# Mutating an antibody Fv against 3-hydroxylacyl-ACP dehydratase

The target was 3-hydroxylacyl-ACP dehydratase from Gammaproteobacteria. Its site combined a charged helical surface with neighboring strands and loops.

Target sequence: MLKHNEICNLIPHTGDMCLLDTVESWDAKKIVCLSNTHKKKNHPLRNSKGLPMLSLMEYGAQAMAVHGCLLADKEGLIMKEGYLAALRDIQITKGWLSDIESELKISAERIYAEKGNMIYTINVYARGKKLISGRATVISRFINRETIS

Starting Fv: VH: EVQLQESGPSLVKPSQTLSLTCSVTGDSVENRSLSWIRKFPGNKLEYMGYILRAGIAFYHPSLKSRISITRDTSKNQYYLQLNSVTTEDTATYYCASRSLDVWGAGTTVTVSS VL: DIVLTQSPATLSVTPGDSVSLSCRASQSVDNELHWYQQKSHESPRLLIKYASTLMSGIPSRFSGSGSGTDFTLSINSVETEDFGMYFCQQDFGPHQTFGGGTKLEIK

Predicted starting complex, target first:
């Protein structure tokens, strides 16, 4: 089980932009993370009206990044860079994420992977109710540790 | 070429702590992840745990209360520590790359009074 | 906890025979199943990754197949240097496990 500081050391997001609190579980296809950071008043994605529910896709993107780093390590590869290329099929609950009092559960499941091009299904829950779902495409570049020198 | 070499005591008494070192040549520990594996008498392999490039360690659940995997970047070494050993910890201990394509030669540790 | 069951435990053959070694997983590991050889007094050697990908420098008489829960390592025309222990290993989750091994020995 990875803790907040360990997660933040794996991904480029730092400080208040490191949004995940723990990795609850993971395997070769899926990662499940937990977070309470949506409750913070100084949340970096907050606007004058509150914290938009669409911010949950950033939570999903960070879960994907952690998962990608863990999988790359299994191959002796380093994730050099990556970016979110597309979001599709987003279904989102009305309301504001700032009004959700319960812990978030972020699920990211990889459904396609080829040469750094990955597609994940993202689902985020609070108290068992789905708040957002969608599909995310990430394009990443990997390098072999042997080629760093 | 990356090479791994285990070192440490060949005999440890029950209830003591087993401490092993994995020395790395041909690369820096800052750039690597490393696994510890042991082979029991009778040819059974156990994956003990690993340490990521970021310094985060993962352990086999059966060992979690007794095991520590660490590193020292200045010495270019990894360490295995196993507390409260019994005769059932008698094994050949290997360090290996995370992908298990590079292995050390192994070091045999006997736990006996 | 993913249990890998290898069979048979021992396989006695004559050089030139072709053999198959079985590995069964207690749950699906997709293709995250790898094969190793260990000869006496040597460290394990990775033969096959991802069920079927032959590693560089491994003779082409070795092959692997399977996905999900049932996996096979095949050796076409066993040579004298092939005798030893064979292990499967899964890396599906953060916690890897090995099978109990198959001993390939001369008849």
């Amino acid at each position: 089980m990875l803790k907040h500081n360990e997660i933040c050391n794996l991904i480029p997001h730092t400080g208040d932009m490191c949004l995940l609190d723990t990795v609850e579980s993971w395997d070769a296809k899926k990662i499940v993370c937990l977070s309470n950071t949506h409750k913070k008043k100084n949340h970096p994605l907050r606007n004058s009206k509150g914290l938009p529910m669409l911010s949950l896709m950033e939570y999903g993107a960070q879960a994907m990044a952690v998962h990608g780093c863990l999988l790359a390590d299994k191959e002796g590869l380093i994730m050099k860079e990556g970016y979110l290329a597309a979001l599709r099929d987003i279904q989102i609950t009305k309301g504001w994420l700032s009004d959700i009092e319960s812990e978030l559960k972020i699920s990211a499941e990889r459904i396609y992977a080829e040469k750094g091009n990955m597609i994940y299904t993202i689902n985020v829950y609070a108290r068992g109710k789905k708040l957002i779902s969608g599909r995310a495409t990430v394009i990443s570049r990997f390098i072999n540790r042997e080629t760093i020198s | 070429e990356v090479q791994l070499q285990e070192s440490g005591p060949s005999l440890v008494k029950p209830s003591q702590t087993l401490s092993l070192t994995c020395s790395v040549t041909g690369d820096s520990v800052e750039n690597r992840s490393l696994s510890w594996i042991r082979k029991f008498p009778g040819n059974k392999l156990e994956y003990m745990g690993y340490i990521l490039r970021a310094g985060i360690a993962f352990y086999h659940p059966s060992l979690k209360s007794r095991i520590s995997i660490t590193r020292d970047t200045s010495k270019n070494q990894y360490y295995l520590q196993l507390n409260s050993v019994t005769t059932e910890d008698t094994a050949t201990y290997y360090c290996a790359s995370r992908s298990l394509d590079v292995w050390g030669a192994g070091t045999t540790v006997t736990v006996s009074s | 906890d993913i249990v890998l069951t290898q069979s048979p435990a021992t396989l006695s053959v004559t050089p030139g025979d072709s053999v198959s070694l079985s590995c069964r997983a207690s749950q699906s590991v997709d293709n995250e199943l790898h094969w190793y050889q260990q000869k006496s007094h040597e460290s394990p050697r990775l033969l096959i990754k991802y069920a079927s990908t032959l590693m560089s420098g491994i003779p082409s008489r070795f092959s692997g197949s399977g996905s999900g829960t049932d996996f096979t390592l095949s050796i076409n025309s066993v040579e004298t240097e092939d005798f030893g222990m064979y292990f499967c290993q899964q890396d599906f989750g953060p916690h890897q496990t090995f099978g109990g091994g198959t001993k390939l020995e001369i008849k």

All structures and binding effects here came from prediction, not from laboratory measurement. HC and LC mark the binder's heavy and light chains, numbered sequentially; residues without a chain label belong to the target.

In the starting design, HC Ser33, HC Leu52 and HC Arg98 surrounded Asp73, while LC Glu32, LC Asp91 and LC Lys49 engaged the adjacent Lys74 and Glu75. HC Ile56 and HC Phe58 covered a hydrophobic patch around Leu2, and LC Phe92 lay along Asp27, Ala28 and Lys29. This design was the first running best.

## HC R32Y + HC L52D + HC R53F

The variant ranked far worse and had no reliable pose. HC Arg32 and HC Arg53 had both been near Arg145, so replacing them removed like charges. However, an aspartate took the place of the leucine packed against Asp73, possibly creating a new repulsion.

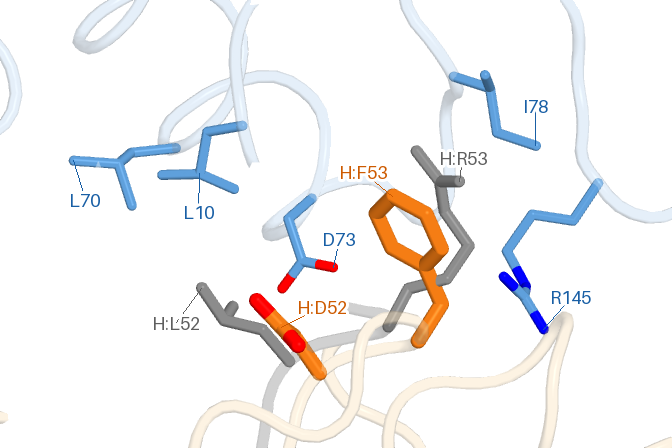
HC R53F and HC L52D laid onto the earlier pose near Asp73, Ile78 and Arg145, with old side chains gray, new ones orange and target residues blue. Throughout, dashed lines are the polar contacts of just the one model drawn; some don't hold up in repeat predictions, and the text doesn't count them.

## HC A54T + LC Q96H

Predicted affinity increased, and this variant became the running best. HC Thr54 in CDR-H2 grazed Asn9 as well as Leu10, while LC position 96 made no steady contact before or after. Elsewhere, HC Phe58 reached Trp26 and LC Asp91 gained a salt bridge with Lys74, suggesting an indirect benefit.

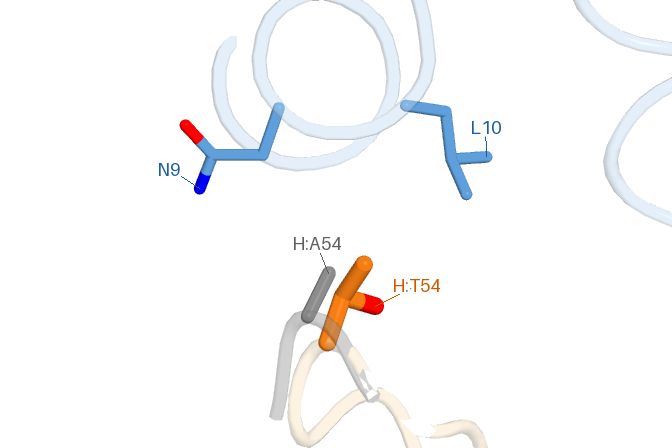
HC A54T beside Asn9 and Leu10.

## HC S33A + HC L52F

This pair was predicted to destabilize the complex greatly. Alanine, lacking a hydroxyl, gave up the CDR-H1 hydrogen bond to Asp73, and LC Asp91 lost its backbone hydrogen bond to Lys74. HC Phe52 added packing on Leu10 and Leu70, but that either failed to compensate or crowded the site.

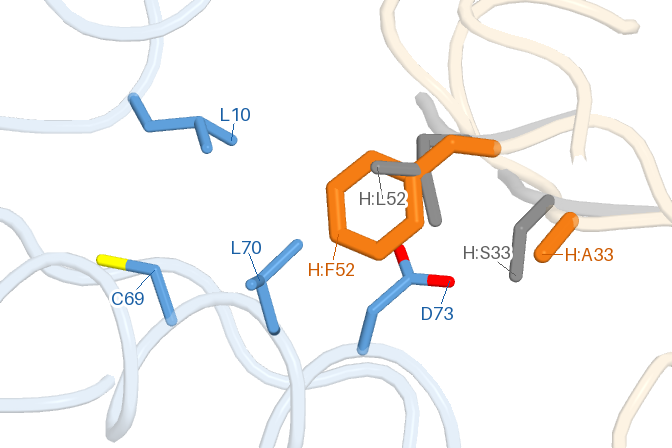
HC L52F and HC S33A near Leu10, Leu70 and Asp73.

## HC I56Y + LC F92W + LC P94I

The combination ranked worse. HC Tyr56 traded packing on Leu10 for packing on Met1 and a hydrogen bond to its backbone. Both CDR-L3 replacements kept their predecessors' contacts, although LC Asp91 lost its backbone bond to Lys74. Tyrosine may have fitted the leucine patch less well than isoleucine.

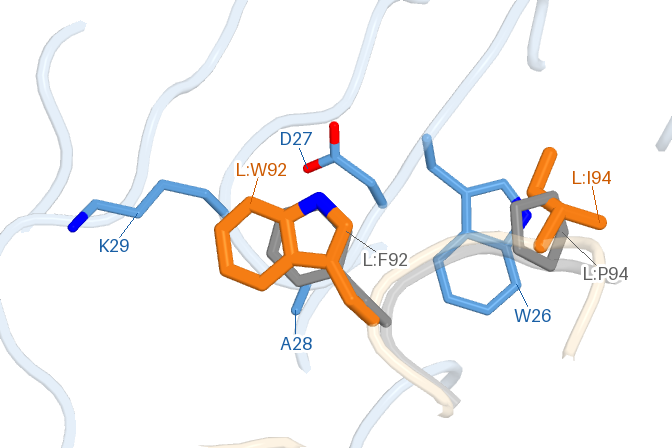
LC F92W and LC P94I along Trp26, Asp27, Ala28 and Lys29.

## HC R32K + LC F92L

Predicted affinity fell sharply. HC Lys32 left Arg145 and hydrogen-bonded to the Glu146 backbone. LC Leu92 kept the backbone-to-backbone bond with Ala28 but packed only on Asp27, losing Ala28 and Lys29. A broad aromatic ring probably covered this stretch better, though either mutation could have caused the drop.

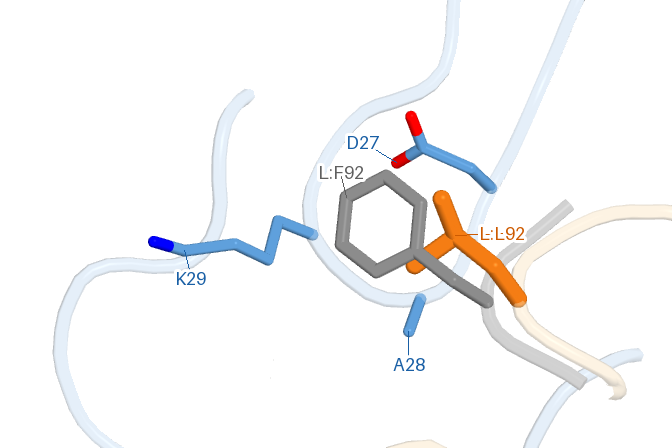
LC F92L beside Asp27, Ala28 and Lys29.

## HC L52M + LC D91S

The ranking stayed about the same, leaving the running best in place. HC Met52 extended the packing from Asp73 to Leu10 and Leu70. LC Ser91 retained the backbone bond to Lys74 but could not form the salt bridge, and HC Phe58 and LC Pro94 both lost Trp26. Gains and losses may have canceled.

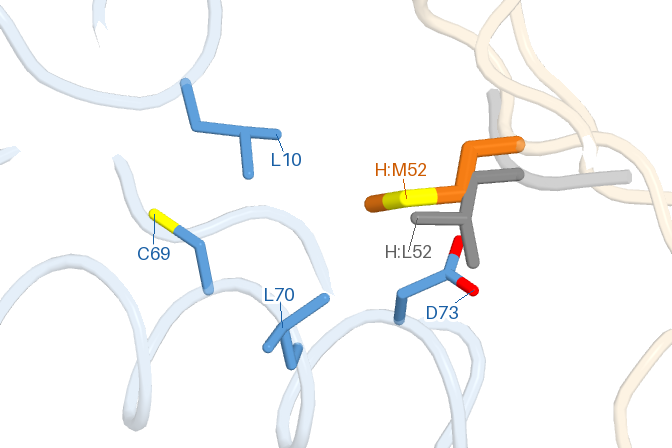
HC L52M among Leu10, Leu70 and Asp73.

## HC F58Y + LC F92Y + LC P94G

These mutations ranked much worse, with no dependable pose. The original residues had packed on Leu2, Leu70 and the stretch from Trp26 to Lys29. Burying new hydroxyls or loosening CDR-L3 with glycine could have been costly, but neither explanation could be checked.

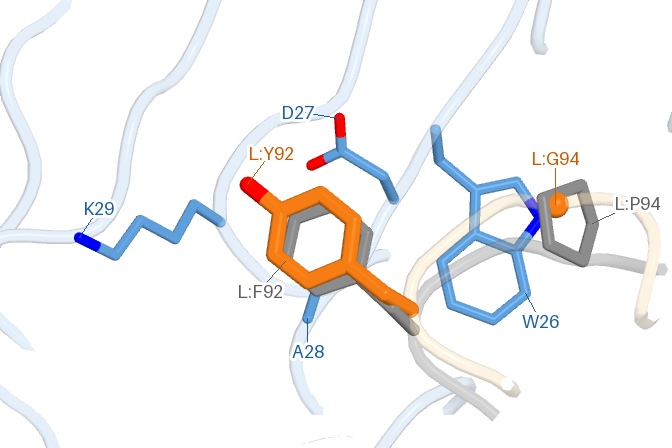
LC F92Y and LC P94G with Trp26, Asp27, Ala28 and Lys29.

## HC R32D + HC L52V + HC F58S

A large destabilization was predicted, and the pose was again uncertain. Aspartate might have complemented Arg145, but valine and serine shortened two CDR-H2 side chains that had packed on Asp73, Leu2, Trp26 and Leu70. Lost hydrophobic coverage was one plausible cause.

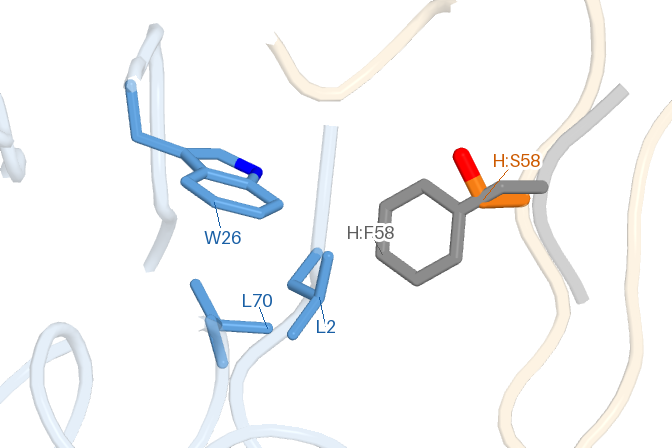
HC F58S with Leu2, Trp26 and Leu70.

## HC R32Y + HC R53K

Predicted affinity decreased. HC Tyr32 packed on Arg145 without the like charge. HC Lys53 exchanged packing on Ile78 for a salt bridge with Asp73 and a hydrogen bond to the Leu77 backbone. These changes looked favorable electrostatically, so the Ile78 packing may have mattered more.

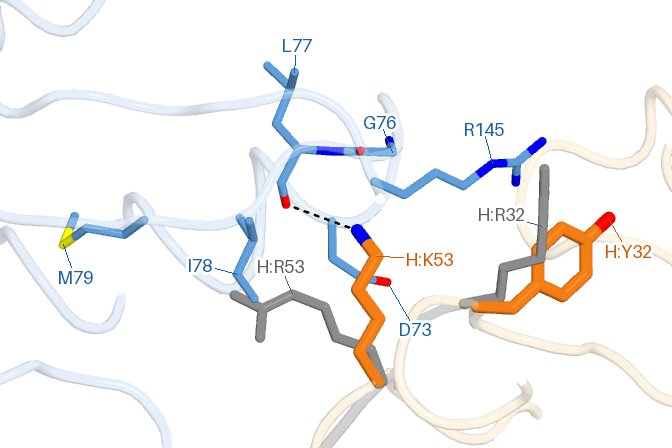
HC R53K and HC R32Y near Asp73, Leu77, Ile78 and Arg145.

## HC R98E + LC P94V

This variant ranked far below the running best. Reversing the CDR-H3 charge removed the salt bridge with Asp73, and HC Glu98 only brushed Lys74, where arginine had packed. LC Val94 still packed on Trp26, making the charge reversal the likelier cause.

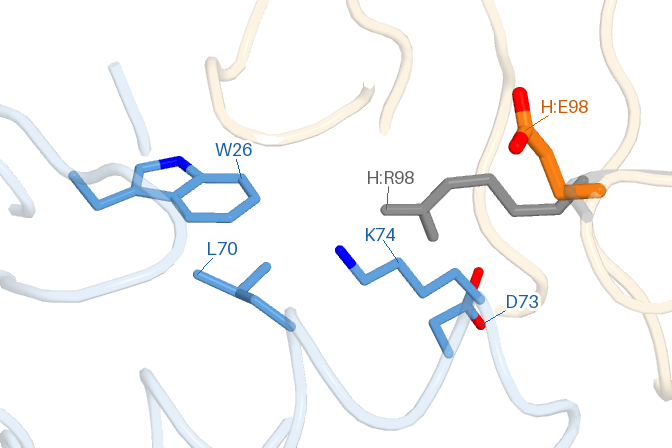
HC R98E near Asp73 and Lys74.

## HC L52N + LC E32D

The pair was predicted to destabilize the complex. Polar HC Asn52 made only faint contact with Asp73, where leucine had packed. The shorter LC Asp32 kept its salt bridge to Lys74 but lost Ala28. LC Asp30 gained a salt bridge with Lys29, which apparently did not offset looser contacts around Lys74 and Glu75.

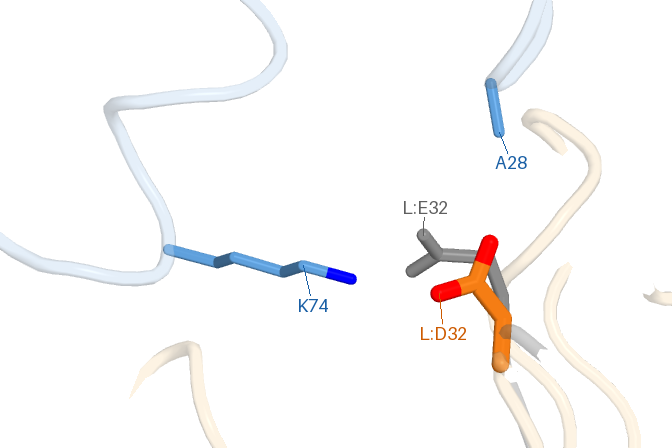
LC E32D with Ala28 and Lys74.

## HC S28G + HC I56R

The variant ranked worse. HC Arg56 formed a salt bridge with Glu6 and a hydrogen bond to the Met1 backbone but left Leu10, while HC Phe58 lost Leu2 and Trp26. HC Gly28 added only marginal contact with Arg145 and Glu146. As with tyrosine, polar bonds seemed a poor exchange for isoleucine's fit.

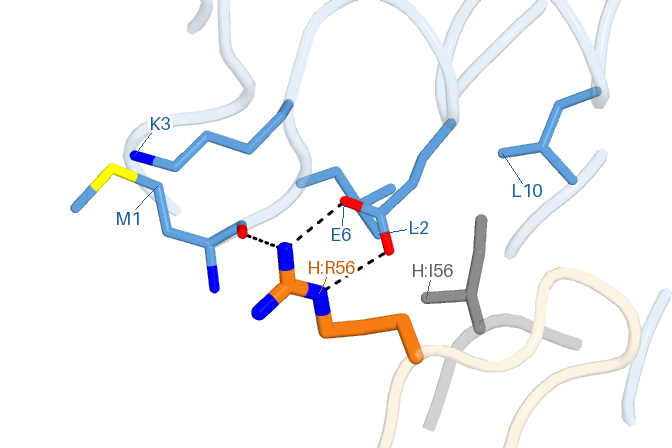
HC I56R among Met1, Leu2, Glu6 and Leu10.

## HC E30S + HC L52M

Predicted affinity rose, and both mutations entered the running best. Flexible, nonpolar HC Met52 packed on Leu70 as well as Asp73. HC position 30 had no steady contact either way, though removing its charge could have contributed. LC Tyr50 gained packing on Lys74, and LC Asp91 lost its backbone bond there, so that bond appeared dispensable.

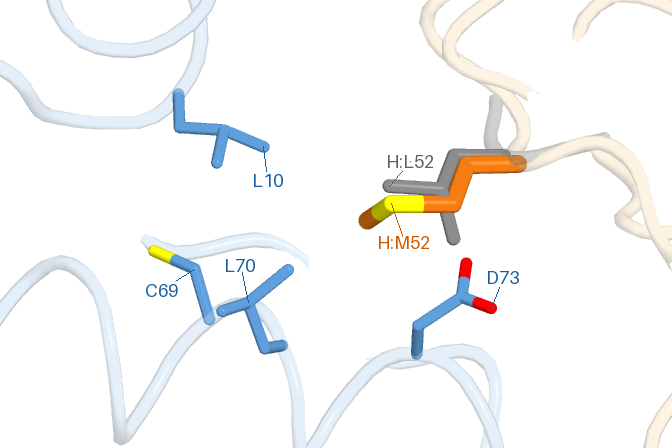
HC L52M beside Leu70 and Asp73.

## HC A57T + HC F58I + LC G93T

These mutations were predicted to stabilize the complex and were carried into the running best. HC Ile58 gave up phenylalanine's contacts with Leu2, Trp26 and Leu70. HC Thr57 made no steady contact, and LC Thr93 only grazed Asp27. However, HC Met52 now reached Trp26 and HC Arg53 formed a backbone hydrogen bond to Asp73, suggesting that CDR-H2 had settled into a better fit.

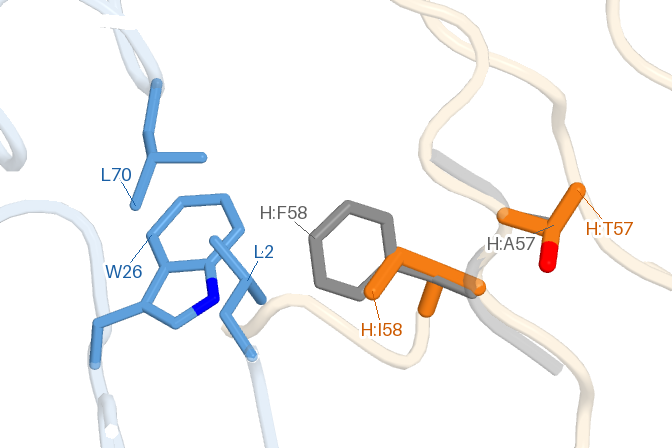
HC F58I and HC A57T near Leu2, Trp26 and Leu70.

## LC Y50M + LC F92H

A decrease in predicted affinity followed. Methionine in CDR-L2 could not replace tyrosine's hydrogen bond to Glu75 and made no steady contact. The smaller, more polar LC His92 held Ala28 but lost Asp27 and Lys29. Either loss could have accounted for the result.

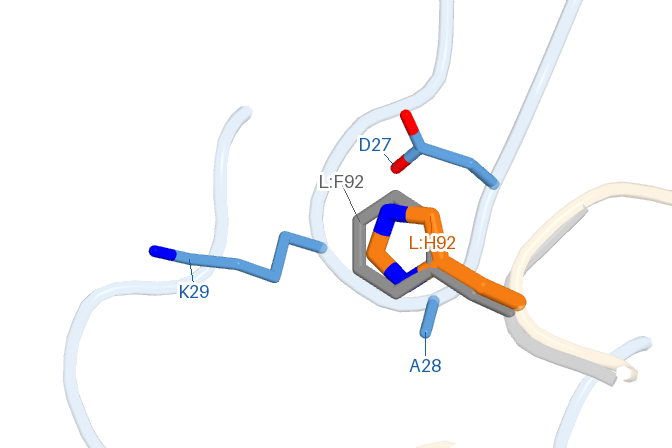
LC F92H beside Asp27, Ala28 and Lys29.

## HC S99T + LC D30Y

Predicted affinity was essentially unchanged, and neither mutation was kept. HC Thr99 packed on Glu75, where serine had only brushed Lys74, and LC Tyr30 turned a faint contact with Lys29 into packing. Meanwhile, the HC Met52 contact with Trp26 and the HC Arg53 backbone bond disappeared, perhaps offsetting these gains.

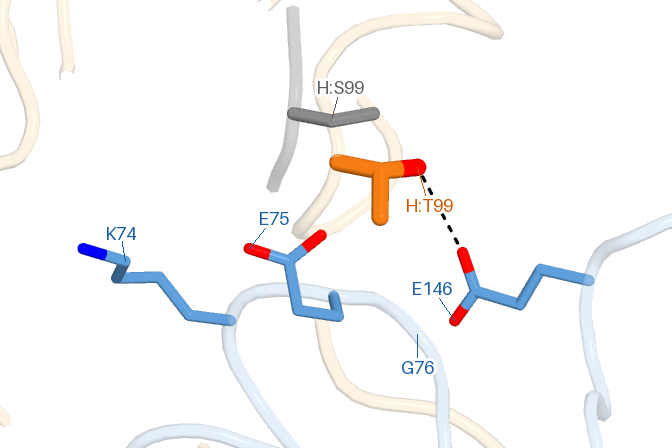
HC S99T near Lys74 and Glu75.

## HC S99T + LC N31K

This variant ranked about level with the running best and was not kept. LC position 31 made no steady contact as asparagine or lysine, and LC Glu32 came near the like-charged Glu75. HC Thr99 again packed on Glu75 while the same two CDR-H2 contacts vanished, suggesting that threonine shifted contacts without a net benefit.

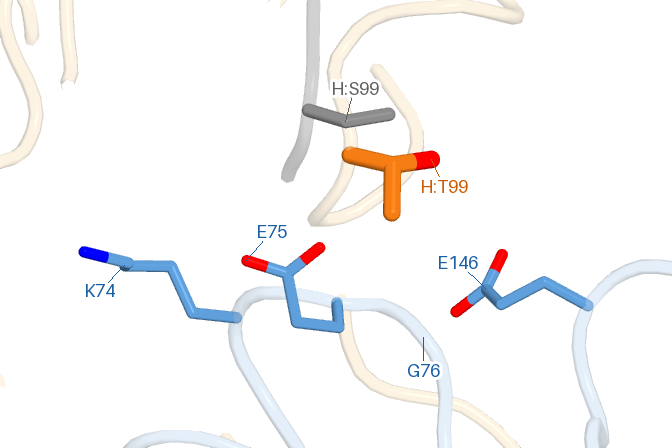
HC S99T with Lys74 and Glu75.

## The final design

The overall best carried HC E30S + HC L52M + HC A54T + HC A57T + HC F58I + LC G93T + LC Q96H. It ranked far better than the start, and its interface was predicted with confidence.

Final Fv: VH: EVQLQESGPSLVKPSQTLSLTCSVTGDSVSNRSLSWIRKFPGNKLEYMGYIMRTGITIYHPSLKSRISITRDTSKNQYYLQLNSVTTEDTATYYCASRSLDVWGAGTTVTVSS VL: DIVLTQSPATLSVTPGDSVSLSCRASQSVDNELHWYQQKSHESPRLLIKYASTLMSGIPSRFSGSGSGTDFTLSINSVETEDFGMYFCQQDFTPHHTFGGGTKLEIK

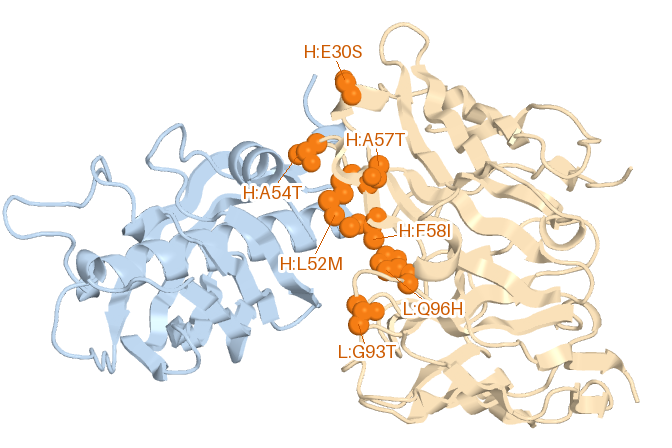
The final complex, with the target pale blue, the binder pale orange and side chains that differ from the start as orange spheres.

## What the predictions favored

Because mutations always came in groups, these preferences were inferences. The predictions favored complementary partners for the target's central charges: a hydroxyl at HC 33 and arginine at HC 98 for Asp73, acidic residues at LC 32 and LC 91 for Lys74, and lysine at LC 49 with tyrosine at LC 50 for Glu75.

Around that core, they favored methionine at HC 52 against Trp26 and Leu70, arginine at HC 53 against Ile78, and threonine at HC 54 with isoleucine at HC 56 against Leu10. In CDR-L3, phenylalanine at LC 92 spanned Asp27 to Lys29, and proline at LC 94 met Trp26. HC 58 did not need to be aromatic.

The changes to avoid, as predicted, were reversing the charge at HC 98, removing the hydroxyls at HC 33 or LC 50, placing short or polar residues at HC 52, putting large polar ones at HC 56, and shrinking LC 92. Every variant that replaced HC Arg32 also ranked worse, despite the like charge on Arg145. New salt bridges did not guarantee higher predicted affinity, particularly when existing packing was lost.